The starting design is a nanobody directed at a LytTR family DNA-binding domain-containing protein from Bacillales. It has no reliably predicted position on this target. All structures and effects described here come from computation, not from experiment.

Target sequence: MTVKTEDKTLFINPEDIDYIEGAEGKVNIHFNNESFKADYTLNELEEKLKVYGFYRCHRSYIINLQKVTEMITWSKNSYSIKIDGLENTFVPLSRNRVKEIQGYFNSHTVQFTEN

Starting nanobody: QVQLQESGGGLVQAGSSLRLACAATGSVFRLFMMGWYRQAPGKQRGMVAIIVGIDFTGYADSVKGRFTISRDNAKNTVYLQMNSLKPEDTATYYCHAKLFSNGRYSVRVDGYWGQGTQVTVSS

The predicted pose of the binder on its target:
Amino acid sequence: MTVKTEDKTLFINPEDIDYIEGAEGKVNIHFNNESFKADYTLNELEEKLKVYGFYRCHRSYIINLQKVTEMITWSKNSYSIKIDGLENTFVPLSRNRVKEIQGYFNSHTVQFTEN
Amino acid sequence: QVQLQESGGGLVQAGSSLRLACAATGSVFRLFMMGWYRQAPGKQRGMVAIIVGIDFTGYADSVKGRFTISRDNAKNTVYLQMNSLKPEDTATYYCHAKLFSNGRYSVRVDGYWGQGTQVTVSS
Repeated sequence: MTVKTEDKTLFINPEDIDYIEGAEGKVNIHFNNESFKADYTLNELEEKLKVYGFYRCHRSYIINLQKVTEMITWSKNSYSIKIDGLENTFVPLSRNRVKEIQGYFNSHTVQFTEN
Repeated sequence: QVQLQESGGGLVQAGSSLRLACAATGSVFRLFMMGWYRQAPGKQRGMVAIIVGIDFTGYADSVKGRFTISRDNAKNTVYLQMNSLKPEDTATYYCHAKLFSNGRYSVRVDGYWGQGTQVTVSS
């Protein structure tokens, strides 16, 4: 697919994208150990990437489900997704998305609740 | 641990259909994703179609509208219906599954691959 950035148009294989982040009024695509500002909203990218197995896990984040390696519960309201190859990155998973993910993951075997 | 058994590959003419099946056995109650990937000679393995949970599906652009992934939860089997086959679809097709496994304060996701089944589409 093509992705418009600040400086150029990139041709990106969606499978290479790790996650997408919205911060401080800009949207960044993370792939190939790099980050590029995209000339799209998170809503636009969510729709473009849905057919490639991407999931809006947080109001500010979209993840590549093919690369998910771990889901962590830190506390009652704090959840993270880990992505293959990104040891220092913890992508937030919002509490209102936990029910949706439990439906995907056969929630009887996944505990996203407080102790 | 899960074992994946693929079937349904073969040699067909362009425009034909095939149906691949991938049956999962073992710790199947922890499956959260199954899918089909393919690798042609000289290319990297790429996604064809995935199904996550009950009905979340994703497709590669090259197969959208022609291929359909489906899941029989009672049999823990995933199918790939491949219609309007083209020579460009010629590849080894691999079944892939991702499972939950337990961690102390987390749920880990582990991946498993089938042996692959050859699909060859002649013109």

Residues are numbered sequentially along each chain, not by an antibody scheme. Every mutation is in the binder.

## Design 1: positions 53 and 108

With G to V at position 53 in CDR2 and R to Y at position 108 in CDR3, predicted affinity is lower. Neither this design nor its parent settles into a dependable pose, so contacts offer no explanation.

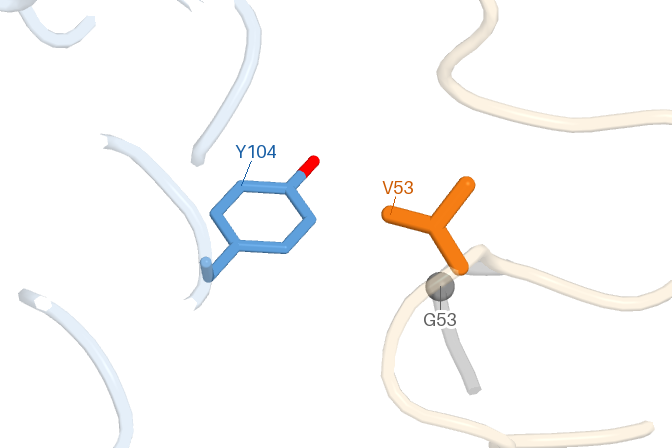
Position 53, G to V, near target Y104, with the old binder overlaid on the new pose (old side chain gray, new orange, target blue). Here and below, any dashes link polar atoms that lie close in one sampled model; only those that persist from model to model count as bonds in the text.

## Design 2: position 54

I to T at position 54 in CDR2 is expected to enhance affinity. A defined pose emerges, although T54 only grazes target Y104. That contact explains little, but a smaller, polar side chain may suit a partly exposed site. This becomes the best design so far.

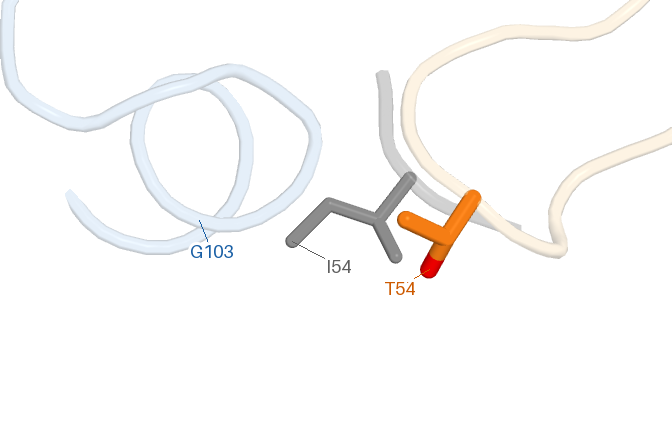
Position 54, I to T, beside target G103.

## Design 3: position 56

F to L at position 56 in CDR2 leaves predicted affinity essentially unchanged. F56 rests against target G53, L65 and Y104, whereas L56 just brushes the last two. The ring appears dispensable, but design 2 is retained.

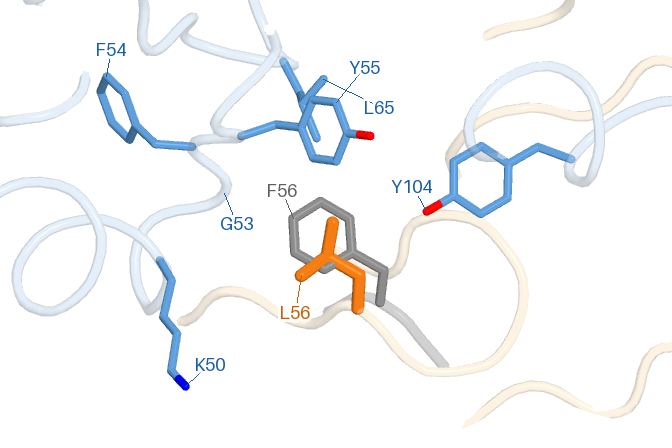
Position 56, F to L, with target G53, L65 and Y104.

## Design 4: positions 52, 100, 106 and 107

Predicted affinity is much lower with V to I at position 52, F to P at 100, S to T at 106 and V to I at 107. The pose becomes uncertain. In the parent, V52 and F100 both meet target F105, S106 hydrogen-bonds to target E70, and V107 pairs with the backbone of target M71. No single mutation can be blamed from this design.

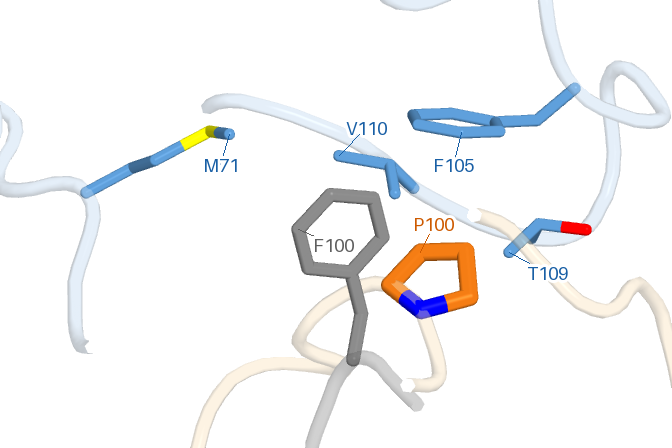
Position 100, F to P, overlaid on the earlier pose with target M71, F105 and V110.

## Design 5: position 52

On its own, V to I at position 52 is computed to be unfavorable. V52 lies against the target's helical Y104 and F105, and with I52 the pose is no longer dependable. The site may have little room for an extra carbon.

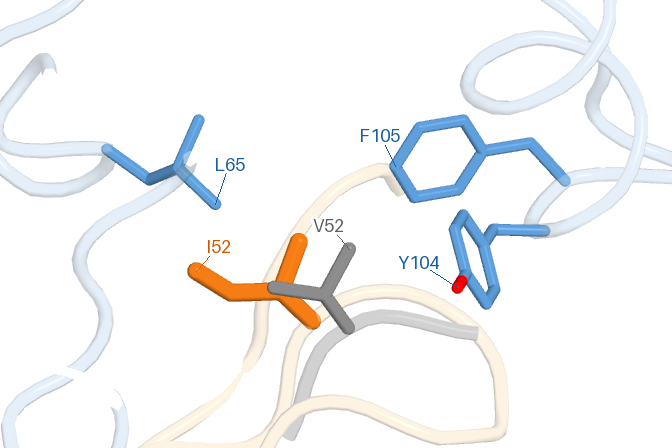
Position 52, V to I, with target L65, Y104 and F105.

## Design 6: positions 30 and 107

R to T at position 30 in CDR1, together with V to W at 107, is expected to reduce affinity. R30 had only skimmed target T109, while V107 had bonded to the M71 backbone and nestled against target V110 and F112. The pose is now unresolved, possibly because tryptophan is too bulky there.

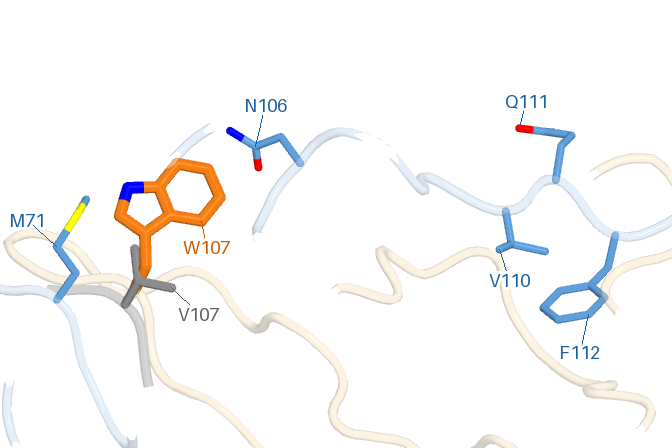
Position 107, V to W, with target M71, V110 and F112.

## Design 7: positions 100 and 102

Predicted affinity is higher with F to A at position 100 and N to V at 102, both in CDR3. A100 keeps contact with target F105 but gives up M71 and V110. V102 sits against V110, which N102 only grazed.

Binder F32 gains target Y104 and binder V107 gains F105, while V52 leaves F105 and framework K64 loses its hydrogen bond to target Y52. Removing the ring may let neighboring side chains close in, though the two mutations are not separated. Both are carried forward.

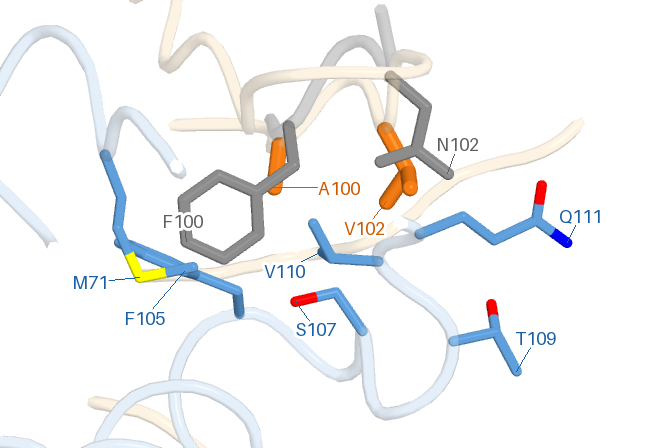
Positions 100, F to A, and 102, N to V, with target M71, F105 and V110.

## Design 8: positions 104 and 107

The pair R to K at position 104 and V to E at 107 is computed to be strongly unfavorable. No reliable pose remains. R104 had only fringe contacts with target F112 and T113, but V107 had lain against target M71 and F105. Burying a carboxylate among these nonpolar groups is the likelier cost.

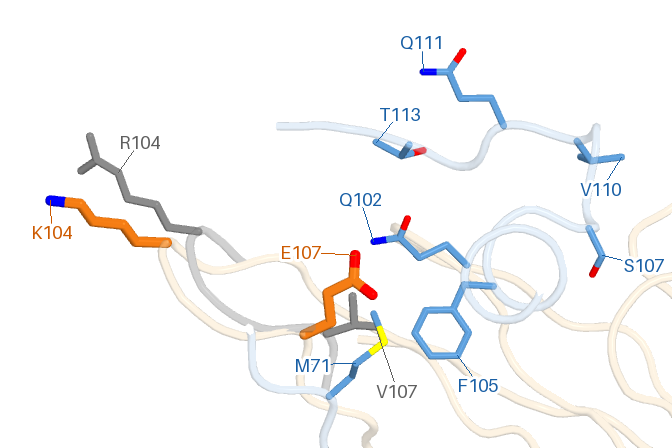
Positions 107, V to E, and 104, R to K, with target M71, F105 and T113.

## Design 9: positions 31 and 105

L to R at position 31 and Y to G at 105 give lower predicted affinity. R31 brushes target Y104, as L31 did, and also H108. G105 preserves the backbone hydrogen bond to target T73. Binder A24 and N76 gain target F112, and V28 gains Q111, so the contacts do not account for the decline.

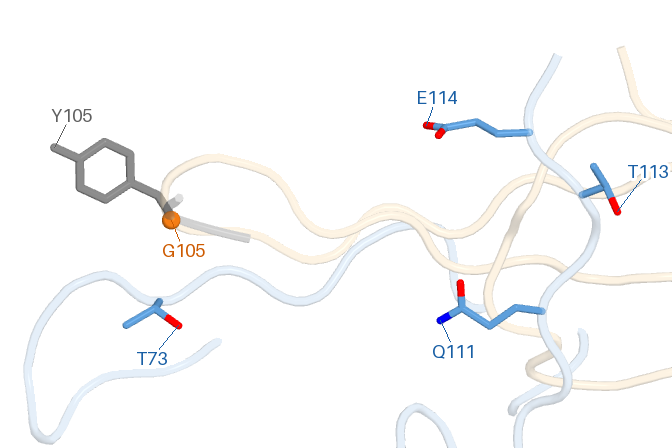
Position 105, Y to G, with target T73, Q111, T113 and E114.

## Design 10: position 100

A to I at position 100 is expected to reduce affinity. Both residues touch target F105, so the added bulk brings no new partner. Together with design 7, this suggests that a small side chain fits best.

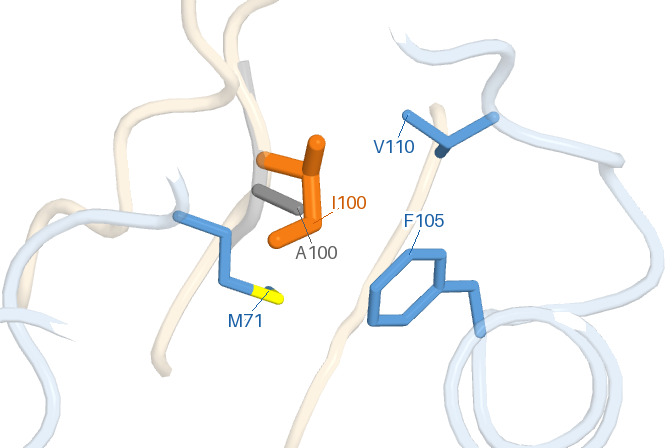
Position 100, A to I, with target M71, F105 and V110.

## Design 11: positions 33, 56, 105 and 106

Predicted affinity falls sharply with M to R at position 33, F to Y at 56, Y to F at 105 and S to T at 106. The pose becomes indeterminate. Previously M33 met target L65 and Q66, F56 met target G53, and residues 105 and 106 bonded to target T73 and E70. A charge beside L65 could be costly, but its effect is not isolated.

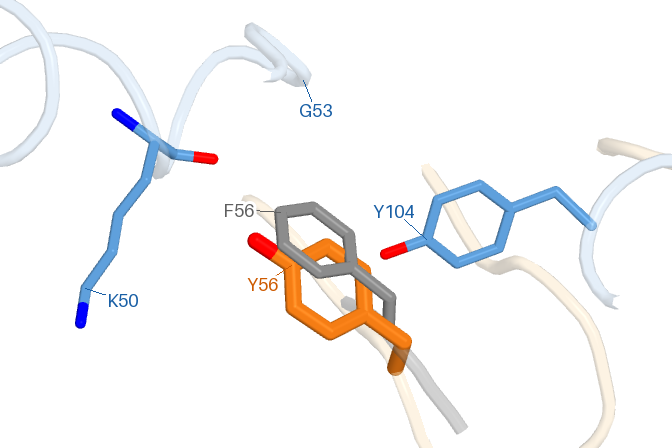
Position 56, F to Y, overlaid on the earlier pose with target K50, G53 and Y104.

## Design 12: positions 105 and 106

Y to F at position 105 with S to E at 106 is expected to reduce affinity greatly. The backbone bond from 105 to target T73 survives. However, E106 replaces serine's hydrogen bond to target E70 with a nearby negative charge, and repulsion probably follows. The pose shifts, and binder M33 leaves target L65.

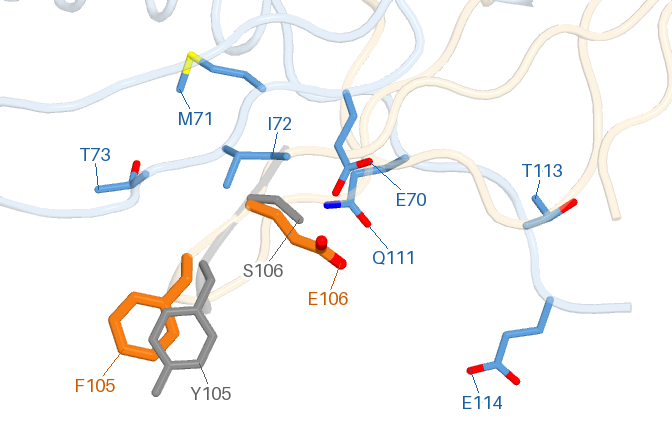
Positions 105, Y to F, and 106, S to E, with target E70, I72 and T73.

## Design 13: positions 56 and 58

F to M at position 56 and G to V at 58, both in CDR2, are computed to be favorable. Flexible M56 reaches target L65 and Y104, where F56 in the parent met only target G53. V58 supplies a nonpolar surface for target Y52, whereas G58 merely grazed V51.

In CDR1, R30 gains target N106, and the L31 backbone bonds to target S107 and H108. These gains apparently outweigh lost contacts at binder M33, V52 and Y59. This is now the best design so far.

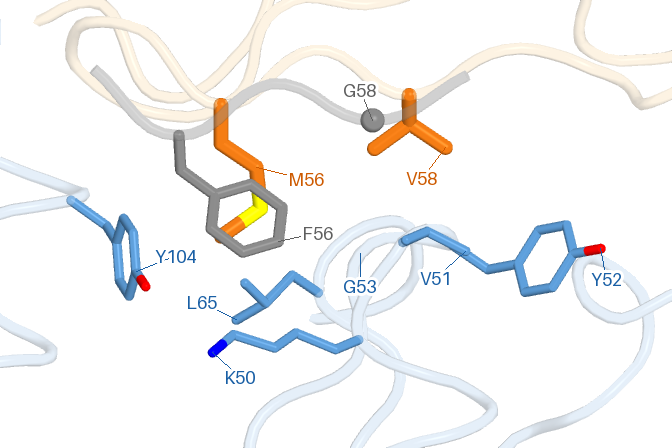
Positions 56, F to M, and 58, G to V, with target Y52, G53, L65 and Y104.

## Design 14: position 29

With F to I at position 29 in CDR1, predicted affinity is far lower. The backbone bond from F29 to target V110 dwindles to a light touch. The pose shifts: binder R30 and L31 now bond to V110 and abandon target N106, S107 and H108. The ring may help hold CDR1 in register.

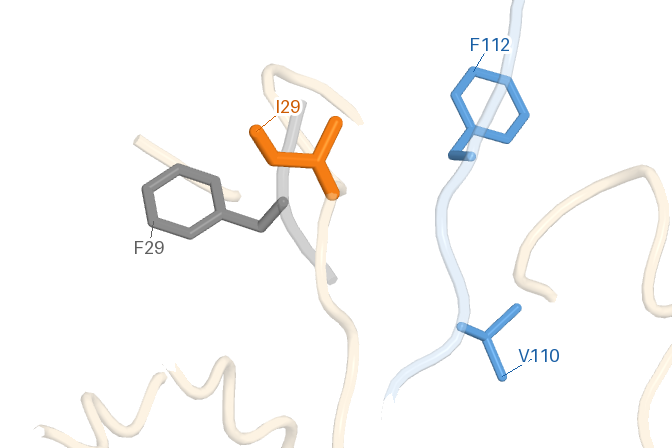
Position 29, F to I, with target V110 and F112, the old binder overlaid on the new pose.

## Design 15: positions 32 and 52

Combining F to V at position 32 with V to I at 52 is computed to be very unfavorable. F32 spans target L65, Y104 and F105, but V32 reaches only F105. I52 sits more loosely on L65 than V52 did, and binder L31 loses its backbone bonds. Losing the ring probably matters, although I52 was also unfavorable alone.

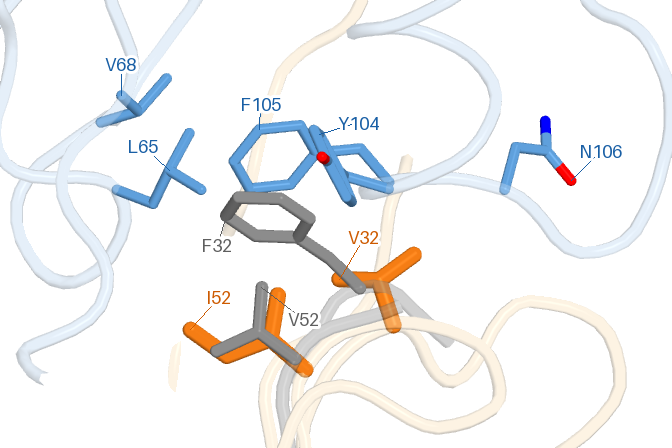
Positions 32, F to V, and 52, V to I, with target L65, Y104 and F105.

## Design 16: positions 104, 105, 107 and 109

In CDR3, R to P at position 104, Y to G at 105, V to I at 107 and V to I at 109 are together expected to enhance affinity. P104 meets target N115, where R104 had no stable partner. G105 keeps the backbone bond to target T73 and adds one to T113.

I107 and I109 keep their backbone bonds to target M71 and T69. I107 trades target F105 for V110 and F112, and I109 adds V68. Binder R30 and L31 lose bonds to target N106 and S107.

The longer side chains plausibly fill the nonpolar surface beside the target strand. G105 and I107 also appeared in unfavorable combinations, so the credit belongs to the set, which is carried forward.

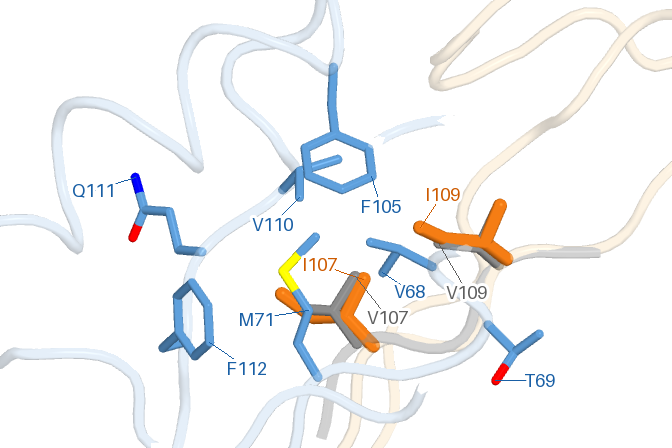
Positions 107 and 109, both V to I, with target V68, T69, M71, F105, V110 and F112.

## Design 17: positions 53 and 106

G to N at position 53 and S to I at 106 have no appreciable effect on predicted affinity. N53 exchanges glycine's backbone bond to target Y104 for a bond to the G103 backbone and contact with N106. I106 leans on target E70 instead of hydrogen-bonding to it. Binder T54 gains contact while F32, M33 and M56 lose some. The changes seem to cancel, and neither mutation is kept.

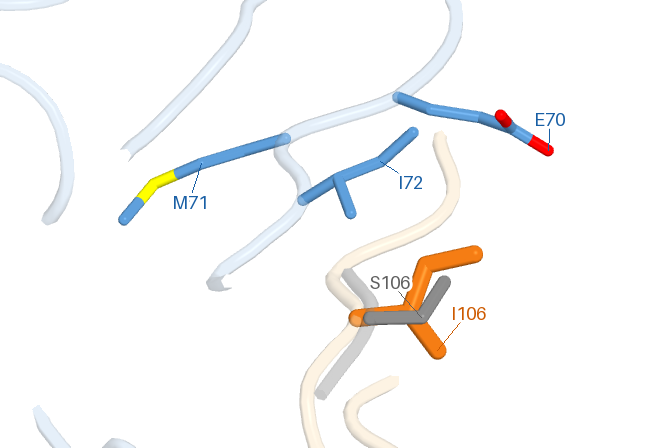
Position 106, S to I, with target E70, M71 and I72.

## Design 18: positions 32, 52, 105 and 108

Predicted affinity is much lower with F to M at position 32, V to T at 52, G to H at 105 and R to N at 108. The binder can no longer be placed reliably. The mutations remove the F32 ring from its hydrophobic patch, alter a light contact with target L65, add bulk near T73 and T113, and shorten the side chain lying along E70. Their individual costs are unknown.

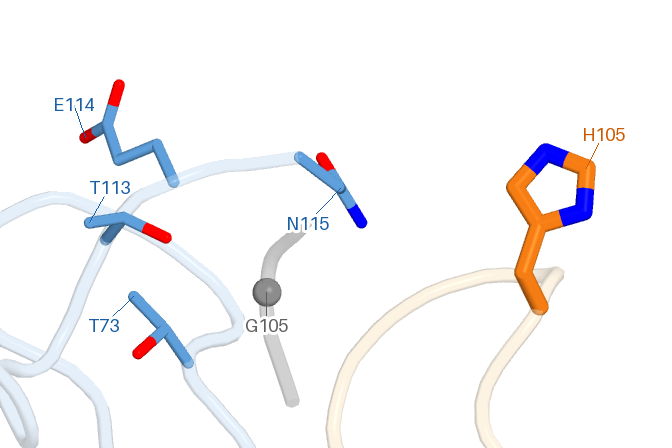
Position 105, G to H, overlaid on the earlier pose with target T73, T113, E114 and N115.

## The resulting design

Design 16 is the best overall, with far higher predicted affinity than the start and a confidently modelled interface. It carries T54, M56, V58, A100, V102, P104, G105, I107 and I109.

Final sequence: QVQLQESGGGLVQAGSSLRLACAATGSVFRLFMMGWYRQAPGKQRGMVAIIVGTDMTVYADSVKGRFTISRDNAKNTVYLQMNSLKPEDTATYYCHAKLASVGPGSIRIDGYWGQGTQVTVSS

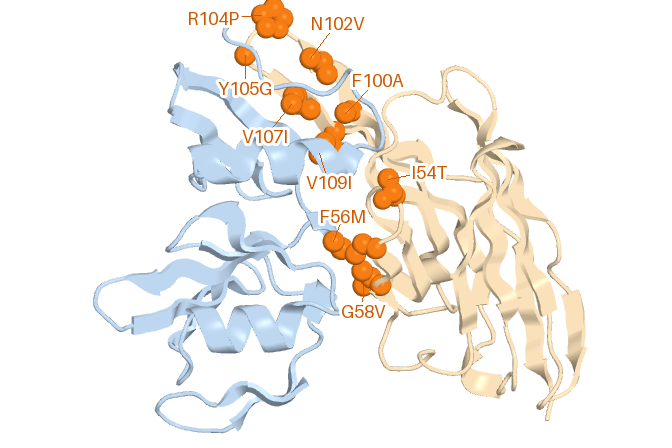
The final complex, with the target pale blue, the binder pale orange and the changed side chains as orange spheres.

## What the predictions favor

The predictions favor a CDR3 that pairs with the target strand, binder 105, 107 and 109 bonding through their backbones to target T73, M71 and T69. Medium aliphatic side chains at 107 and 109 cover the adjacent nonpolar surface, supported by a small A100, by V102, and by P104 and G105 near the target's C-terminus. Position 106 faces target E70 and appears to accept serine or isoleucine.

The target's L65, Y104 and F105 patch favors aromatic F32, with compact V52 and flexible M56 nearby. Polar T54, V58 against target Y52, and F29 in CDR1 are also preferred. Binder Y37 and K98 hydrogen-bond to target Q66, and D61 to target Y52, though these positions were never varied.

The clearest mutations to avoid are isoleucine at 29, 52 or 100. Evidence from combined mutations also argues against an acid at 106, a charged or very bulky residue at 107, and loss of the ring at 32.